The binder covered a patch of β-strands and their flanking loops on the target, a HicB-like antitoxin domain-containing protein from Pseudomonadota. This surface mixed exposed hydrophobic side chains, flat stretches of alanine and glycine, and several acidic residues.

Target sequence: MLYPVAIEMGDDEHAYGIIFPDLPNCFSAGDTLDEALNNAHEAAEMYLEDLAERQIPPPQASNLERLQMDPEYHGWSWAIIDVNIEPYCSVQQPQRDER

The starting binder was a nanobody: QVQLVETGGGLVQPGGSLRLSCTASGFTFDIFYERWVRQAPGKGLEWLSGIQVYSGITTYADSVKGRFTISRDNAKNTLYLQMNSLQPDDTAVYFCAALALRRRPGGGGYVFGEYWGQGTQVTVSS

A model of the two together, with the target as the first chain:
């Protein structure tokens, strides 16, 4: 699934900060943009694994263009994190006795 | 240990102005994003404004754009909200909230925290 991430750009004195609009309380950072994005991918996997243990399926990804129009995110930089959600869906299969 | 303290709330007449302050103390983390959020009686949280601490980029909800101004004194670790043209439906508890980070000692990534103040009451009534 392609999750948008909002990025506060860093520099030599400040870390790059990353938030996931679709994954509440999922954060990442790095001393470079590449480090922050790699850390974001790992953070998302850990986040989805934690949700799966609580029987919560992966949240749907928002449309990037809609997020970019949201006033809260004006002036943020953007990337897309491709996360394989399949391990976190199959762990949370419905109960056999549905009815 | 880590605290955000809002001040500057109070009772004001319609059309009046208030300036809220939020002072951060006890932080060993770097605040990178700060925002103002309010909660009107019987309602949910409403995001009002945010500031990227390093870049100084500010954002506003449509409901307050042009009336409210967010600013930050990074040396004092203090966030401000200047509120002008206040109306009765601006009555709420106003919170500041911060996202902070710190590199883990010995490597292995970052530690994150989201911190909230206790809130300050703003009442707009004649």

Residues are numbered sequentially along each chain, not by an antibody scheme. All structures and binding effects were computed, so experiments might tell a different story.

At the start, the binder's CDR1 and CDR2 loops lay around target Glu8 and Trp76, while CDR3 reached from target Ile19 and Phe27 to Asp31. Each variant was made from the best design so far, called the parent.

The first variant, Tyr33Asn with Gln52Ile, came out behind in the prediction. Both original residues had rested on target Trp76, and Gln52 had also touched target Glu8 and hydrogen-bonded to the Gly75 backbone. Losing a ring or that bond may have mattered, but the variant could not be placed reliably, and neither mutation could be singled out.

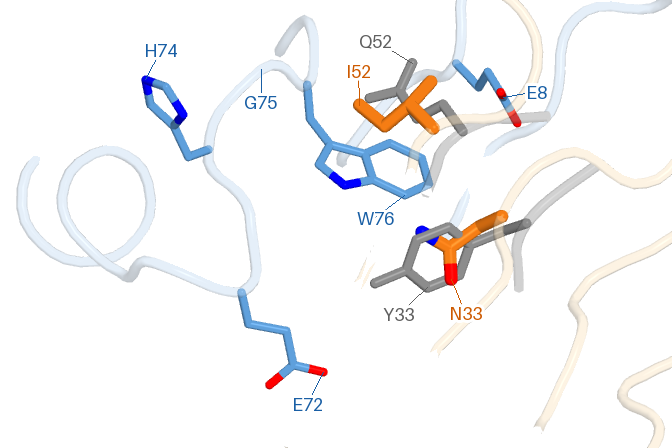
Tyr33Asn and Gln52Ile near target Glu8, Gly75 and Trp76, with old side chains gray, new ones orange and target residues blue. In every panel, a dashed line is a polar contact in that particular model; the discussion ignores those that don't recur across predictions.

Tyr54Arg, in CDR2, was predicted to weaken binding. The tyrosine had lain against target His14, its backbone hydrogen-bonded to Glu8. No dependable structure emerged for the variant, leaving the cause open.

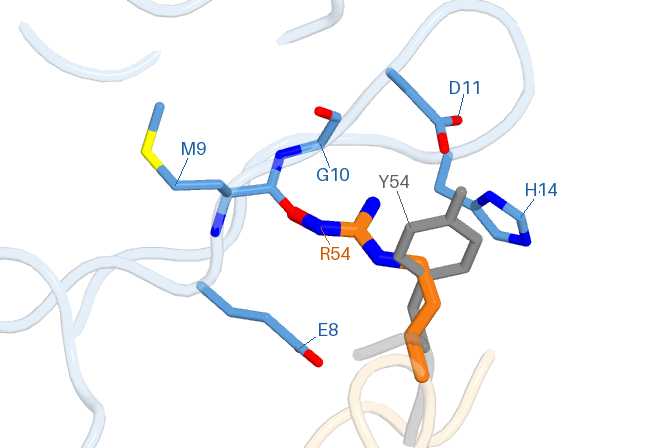
Tyr54Arg beside target Glu8, Asp11 and His14.

Predicted affinity fell with Tyr110Arg in CDR3. The tyrosine had covered target Ala15, Ala29 and Gly30 and hydrogen-bonded to Asp31. The arginine's position was uncertain, but a flexible, charged side chain probably suited this flat patch less than a ring did.

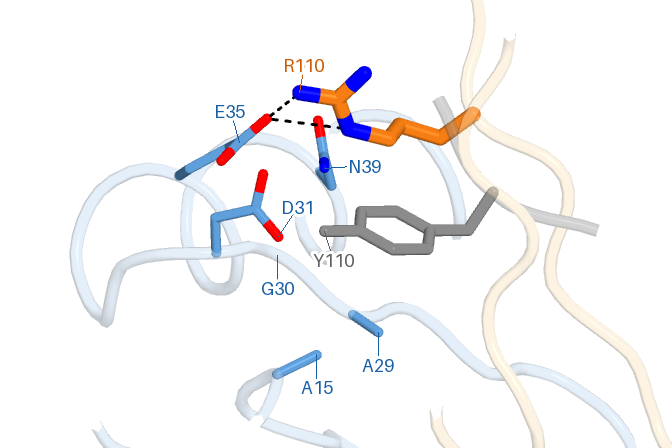
Tyr110Arg with target Ala15, Ala29, Gly30 and Asp31.

Ser55Ala with Arg103Ser was predicted to be harmless but no improvement, so the parent stayed. Binder residue 55 only grazed target Glu8 in either form, while Ser103 gave up the arginine's salt bridge to target Asp31. That bridge seemed dispensable, perhaps because water competes well for surface charges.

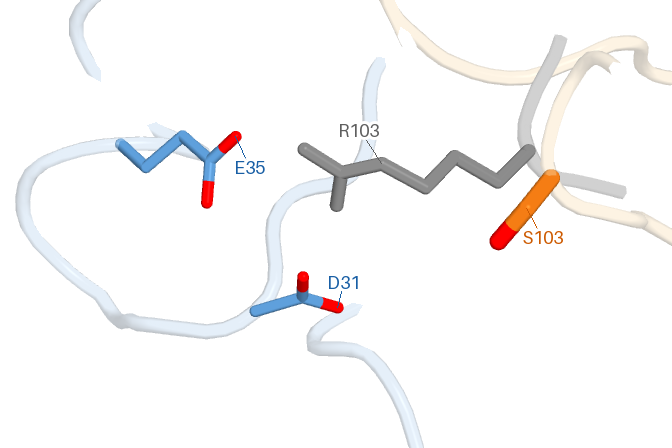
Arg103Ser near target Asp31 and Glu35.

Thr59Ser, in CDR2, came out ahead in the prediction and was carried forward. Threonine had touched target Glu72 and His74, whereas serine, smaller by a methyl group, touched only His74. The contacts did not explain the gain.

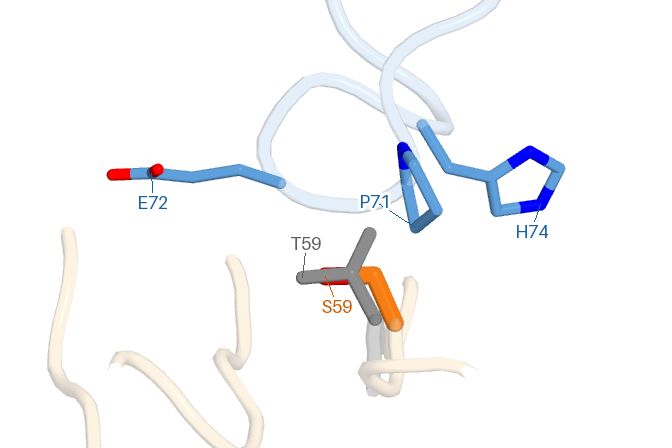
Thr59Ser beside target Pro71, Glu72 and His74.

Together, Ile57Val and Phe112Lys were predicted to destabilize the complex. Valine kept the contact with target Gly75. Phenylalanine had lain along the target strand from Phe27 to Ala29, but lysine held only Phe27, adding a hydrogen bond to its backbone. Among other shifts, binder Ser59 left target His74. Lost aromatic packing was a plausible cause, though neither mutation was tried alone.

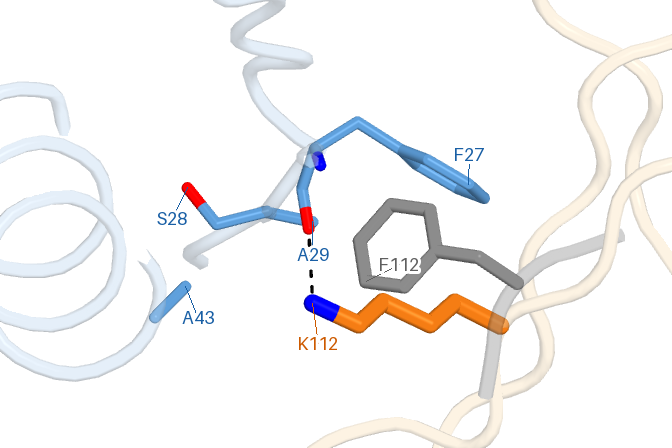
Phe112Lys with target Phe27, Ser28 and Ala29.

Phe32Asn, in CDR1, was predicted to be harmful. The ring had leaned on target Glu8 in this parent, while asparagine merely brushed Glu8 and Ala15. Binder Phe112 gained contact with target Gly17, apparently too little to make up for the missing ring.

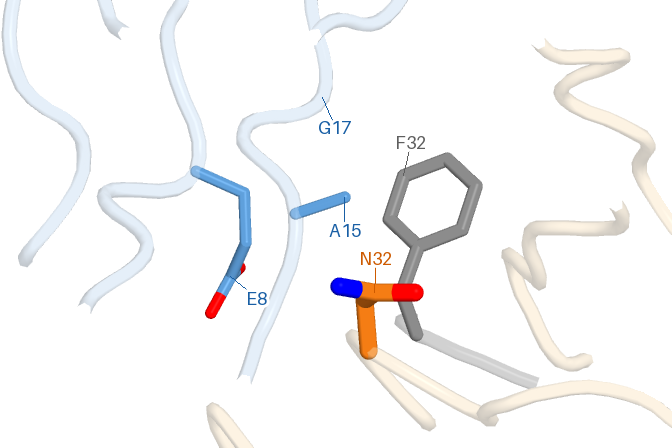
Phe32Asn near target Glu8, Ala15 and Gly17.

Tyr54Arg, now on the Ser59 parent, left predicted affinity about unchanged and was not kept. Where tyrosine had simply rested on target His14, arginine added a salt bridge to Glu8 and hydrogen bonds to His14 and the Ala15 backbone. Losses elsewhere may have offset the gains: binder Gln52 left target Glu8, and binder Phe112 left target Ser28 and Ala29. On neither parent did this arginine offer a predicted advantage.

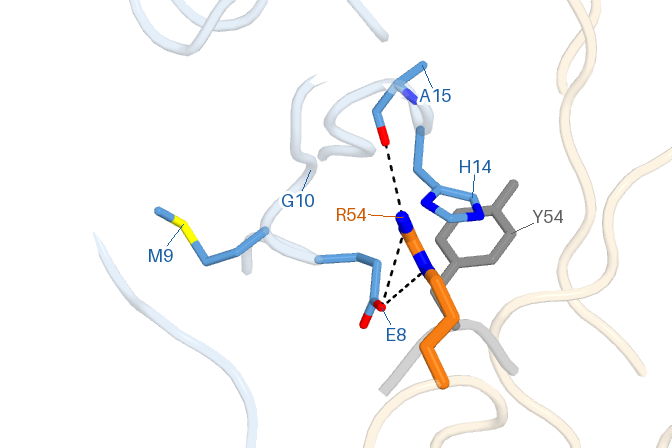
Tyr54Arg with target Glu8, His14 and Ala15.

Leu99His, in CDR3, came out level in the prediction, and leucine stayed. The side chain traded contact with target Phe27 for contact with Ile19, apparently an even exchange.

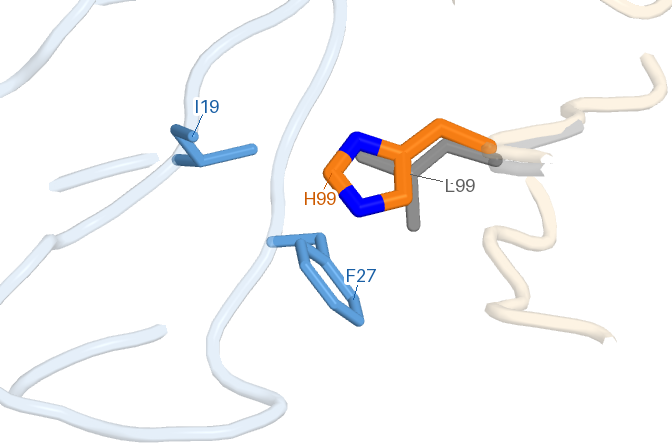
Leu99His beside target Ile19 and Phe27.

Tyr33Arg with Gly109Leu was predicted to strengthen binding, and this variant became the parent. Arg33 kept the tyrosine's contact with target Trp76 and added packing on Ile19, a salt bridge to Glu72 and a hydrogen bond from its own backbone to Glu8. Arginine can suit such a site because its hydrocarbon stem packs while its tip pairs with an acid. Leu109 covered target Ala29 and Gly30, where glycine had made no lasting contact.

The binder also shifted: its Tyr110 left target Ala15, Ala29 and Gly30, while its Val111 reached target Phe27. This variant alone could not divide the credit between the mutations.

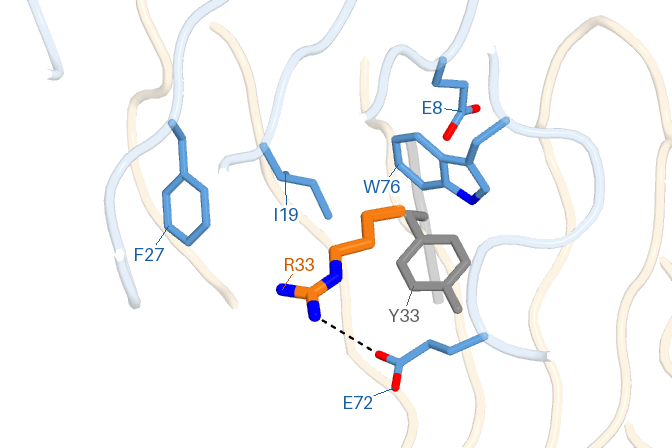
Tyr33Arg among target Glu8, Ile19, Glu72 and Trp76.

With Arg102Lys, in CDR3, predicted affinity rose, and the lysine was kept. Neither side chain touched the target consistently, and both carried a positive charge, so the interface offered no direct explanation.

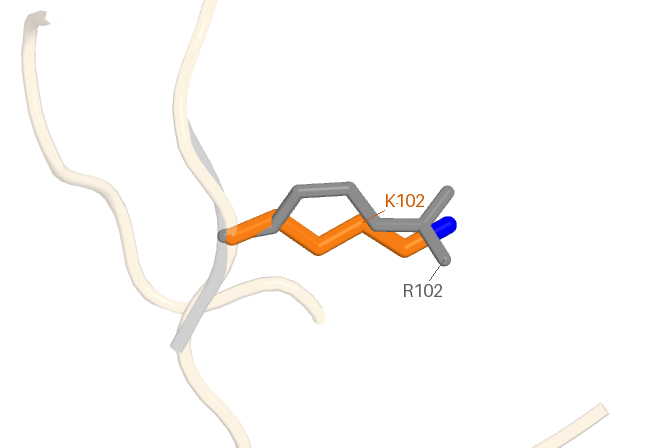
Arg102Lys, with no target residue close enough to draw.

The reversion Leu109Gly came out behind in the prediction. Leucine had by then covered target Ala15, Ala29 and Gly30, and glycine held none of them. The binder moved, with its Phe32 sliding from target Ile18 and Ile19 to Ala15 and Tyr16, and its Val111 leaving target Phe27. This isolated a contribution from Leu109, which probably both covered the flat patch and steadied the binder's orientation.

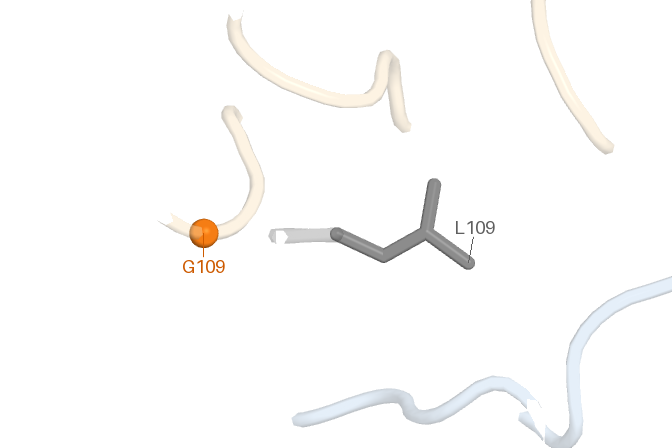
Leu109Gly, with the old binder laid onto the new pose and no target residue close enough to draw.

Gln52Arg, in CDR2, was predicted to weaken binding. Arginine formed a salt bridge with target Glu8 and lay against Gly75 and Trp76, but lacked the glutamine's hydrogen bond to the Gly75 backbone. That well-placed bond may have been worth more than an extra charge pair.

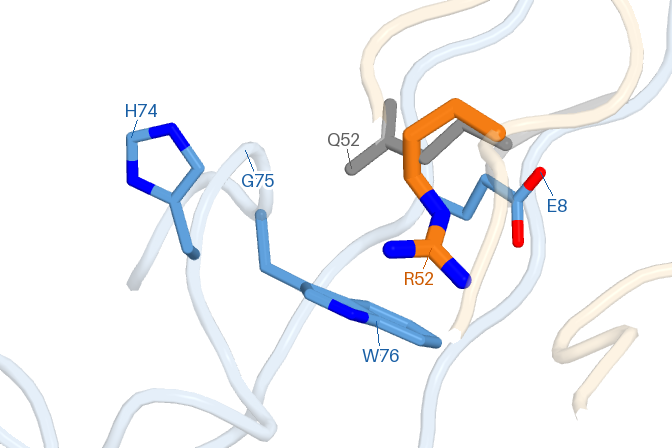
Gln52Arg near target Glu8, Gly75 and Trp76.

Predicted affinity fell sharply with Arg33Val. Arginine had linked target Glu8, Ile19, Glu72 and Trp76, and the variant had no trustworthy placement. Short, uncharged valine presumably could not span that site. The result supported arginine over valine, without showing how much it had added over the original tyrosine.

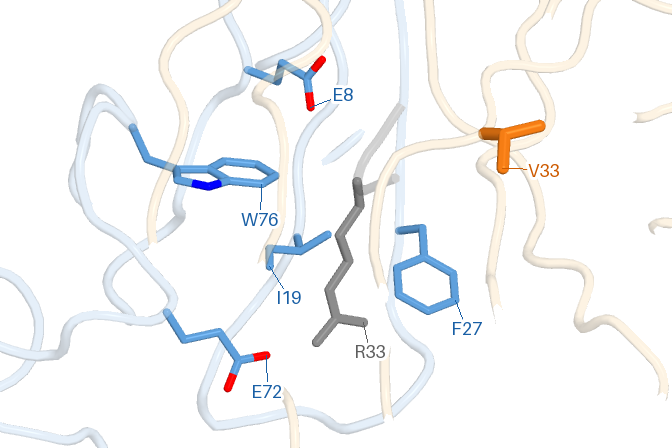
Arg33Val laid onto the parent's pose, with target Glu8, Ile19, Glu72 and Trp76.

Glu114Arg, in CDR3, was predicted to be harmful. Glutamate had scarcely reached target Asn25, whereas arginine hydrogen-bonded to it and packed against both Asn25 and Phe27. These added contacts did not account for the setback.

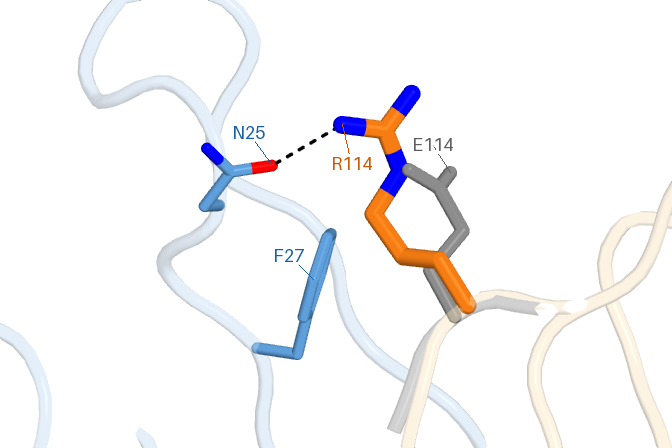
Glu114Arg beside target Asn25 and Phe27.

Leu109Thr was predicted to destabilize the complex. In place of leucine's packing on target Ala15, Ala29 and Gly30, threonine only skimmed Ala29, Asp31 and Asn39. Binder Phe32 again slid off target Ile18 and Ile19. Like the glycine variant, this suggested that binder position 109 needed a longer, nonpolar side chain.

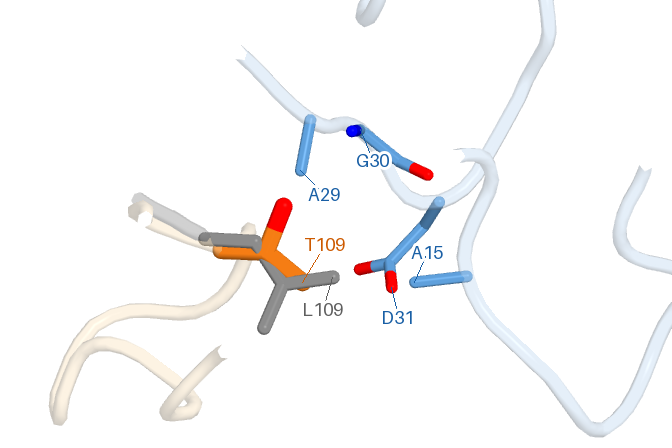
Leu109Thr with target Ala15, Ala29, Gly30 and Asp31.

Leu99Phe with Arg103Trp came out far behind in the prediction. Phenylalanine extended leucine's contact with target Phe27 to Ile19 and Trp76, while tryptophan lost the salt bridge to target Asp31 and found no stable partner. As the binder shifted, its Phe32 left target Ile18 and Ile19, and its Arg33 swapped the backbone hydrogen bond to target Glu8 for a salt bridge. Because losing the Asp31 bridge had been tolerated earlier, added bulk seemed a likelier cause, though either mutation could have been responsible.

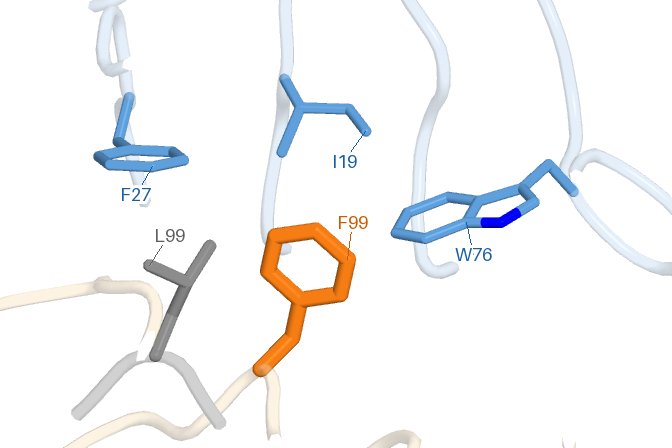
Leu99Phe among target Ile19, Phe27 and Trp76.

The best design carried Tyr33Arg, Thr59Ser, Arg102Lys and Gly109Leu. It came out far ahead of the start in the prediction, with a confidently modelled interface.

Final sequence: QVQLVETGGGLVQPGGSLRLSCTASGFTFDIFRERWVRQAPGKGLEWLSGIQVYSGITSYADSVKGRFTISRDNAKNTLYLQMNSLQPDDTAVYFCAALALKRRPGGGLYVFGEYWGQGTQVTVSS

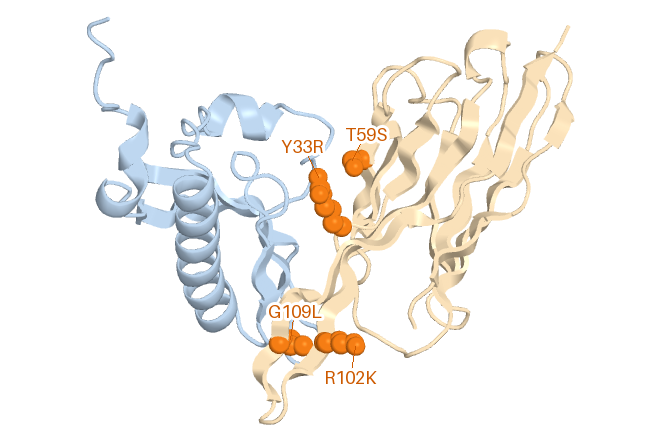
The final complex, with the target pale blue, the binder pale orange and side chains that differ from the start as orange spheres.

Overall, the predictions favored a binder that laid nonpolar side chains across the target's strands and secured them with well-placed polar contacts. At binder position 33, that meant a long, positive arginine lying over target Ile19 and Trp76 and reaching Glu72. At binder position 109, it meant hydrophobic leucine over target Ala15, Ala29 and Gly30. Binder position 32 favored a phenyl ring along target Gly17 to Ile19, and binder position 52 a glutamine bonded to the target's Gly75 backbone. The binder's Ser59 and Lys102 were preferred for unclear reasons, and its aromatic Tyr110 and, less certainly, Phe112 looked worth keeping, although both were tested only before the pose shifted.

The predictions disfavored small replacements at binder positions 32, 33 and 109, arginine at 52, 110 or 114, and large aromatics at 99 and 103 together. An extra salt bridge or a broader contact was not enough by itself to raise predicted affinity.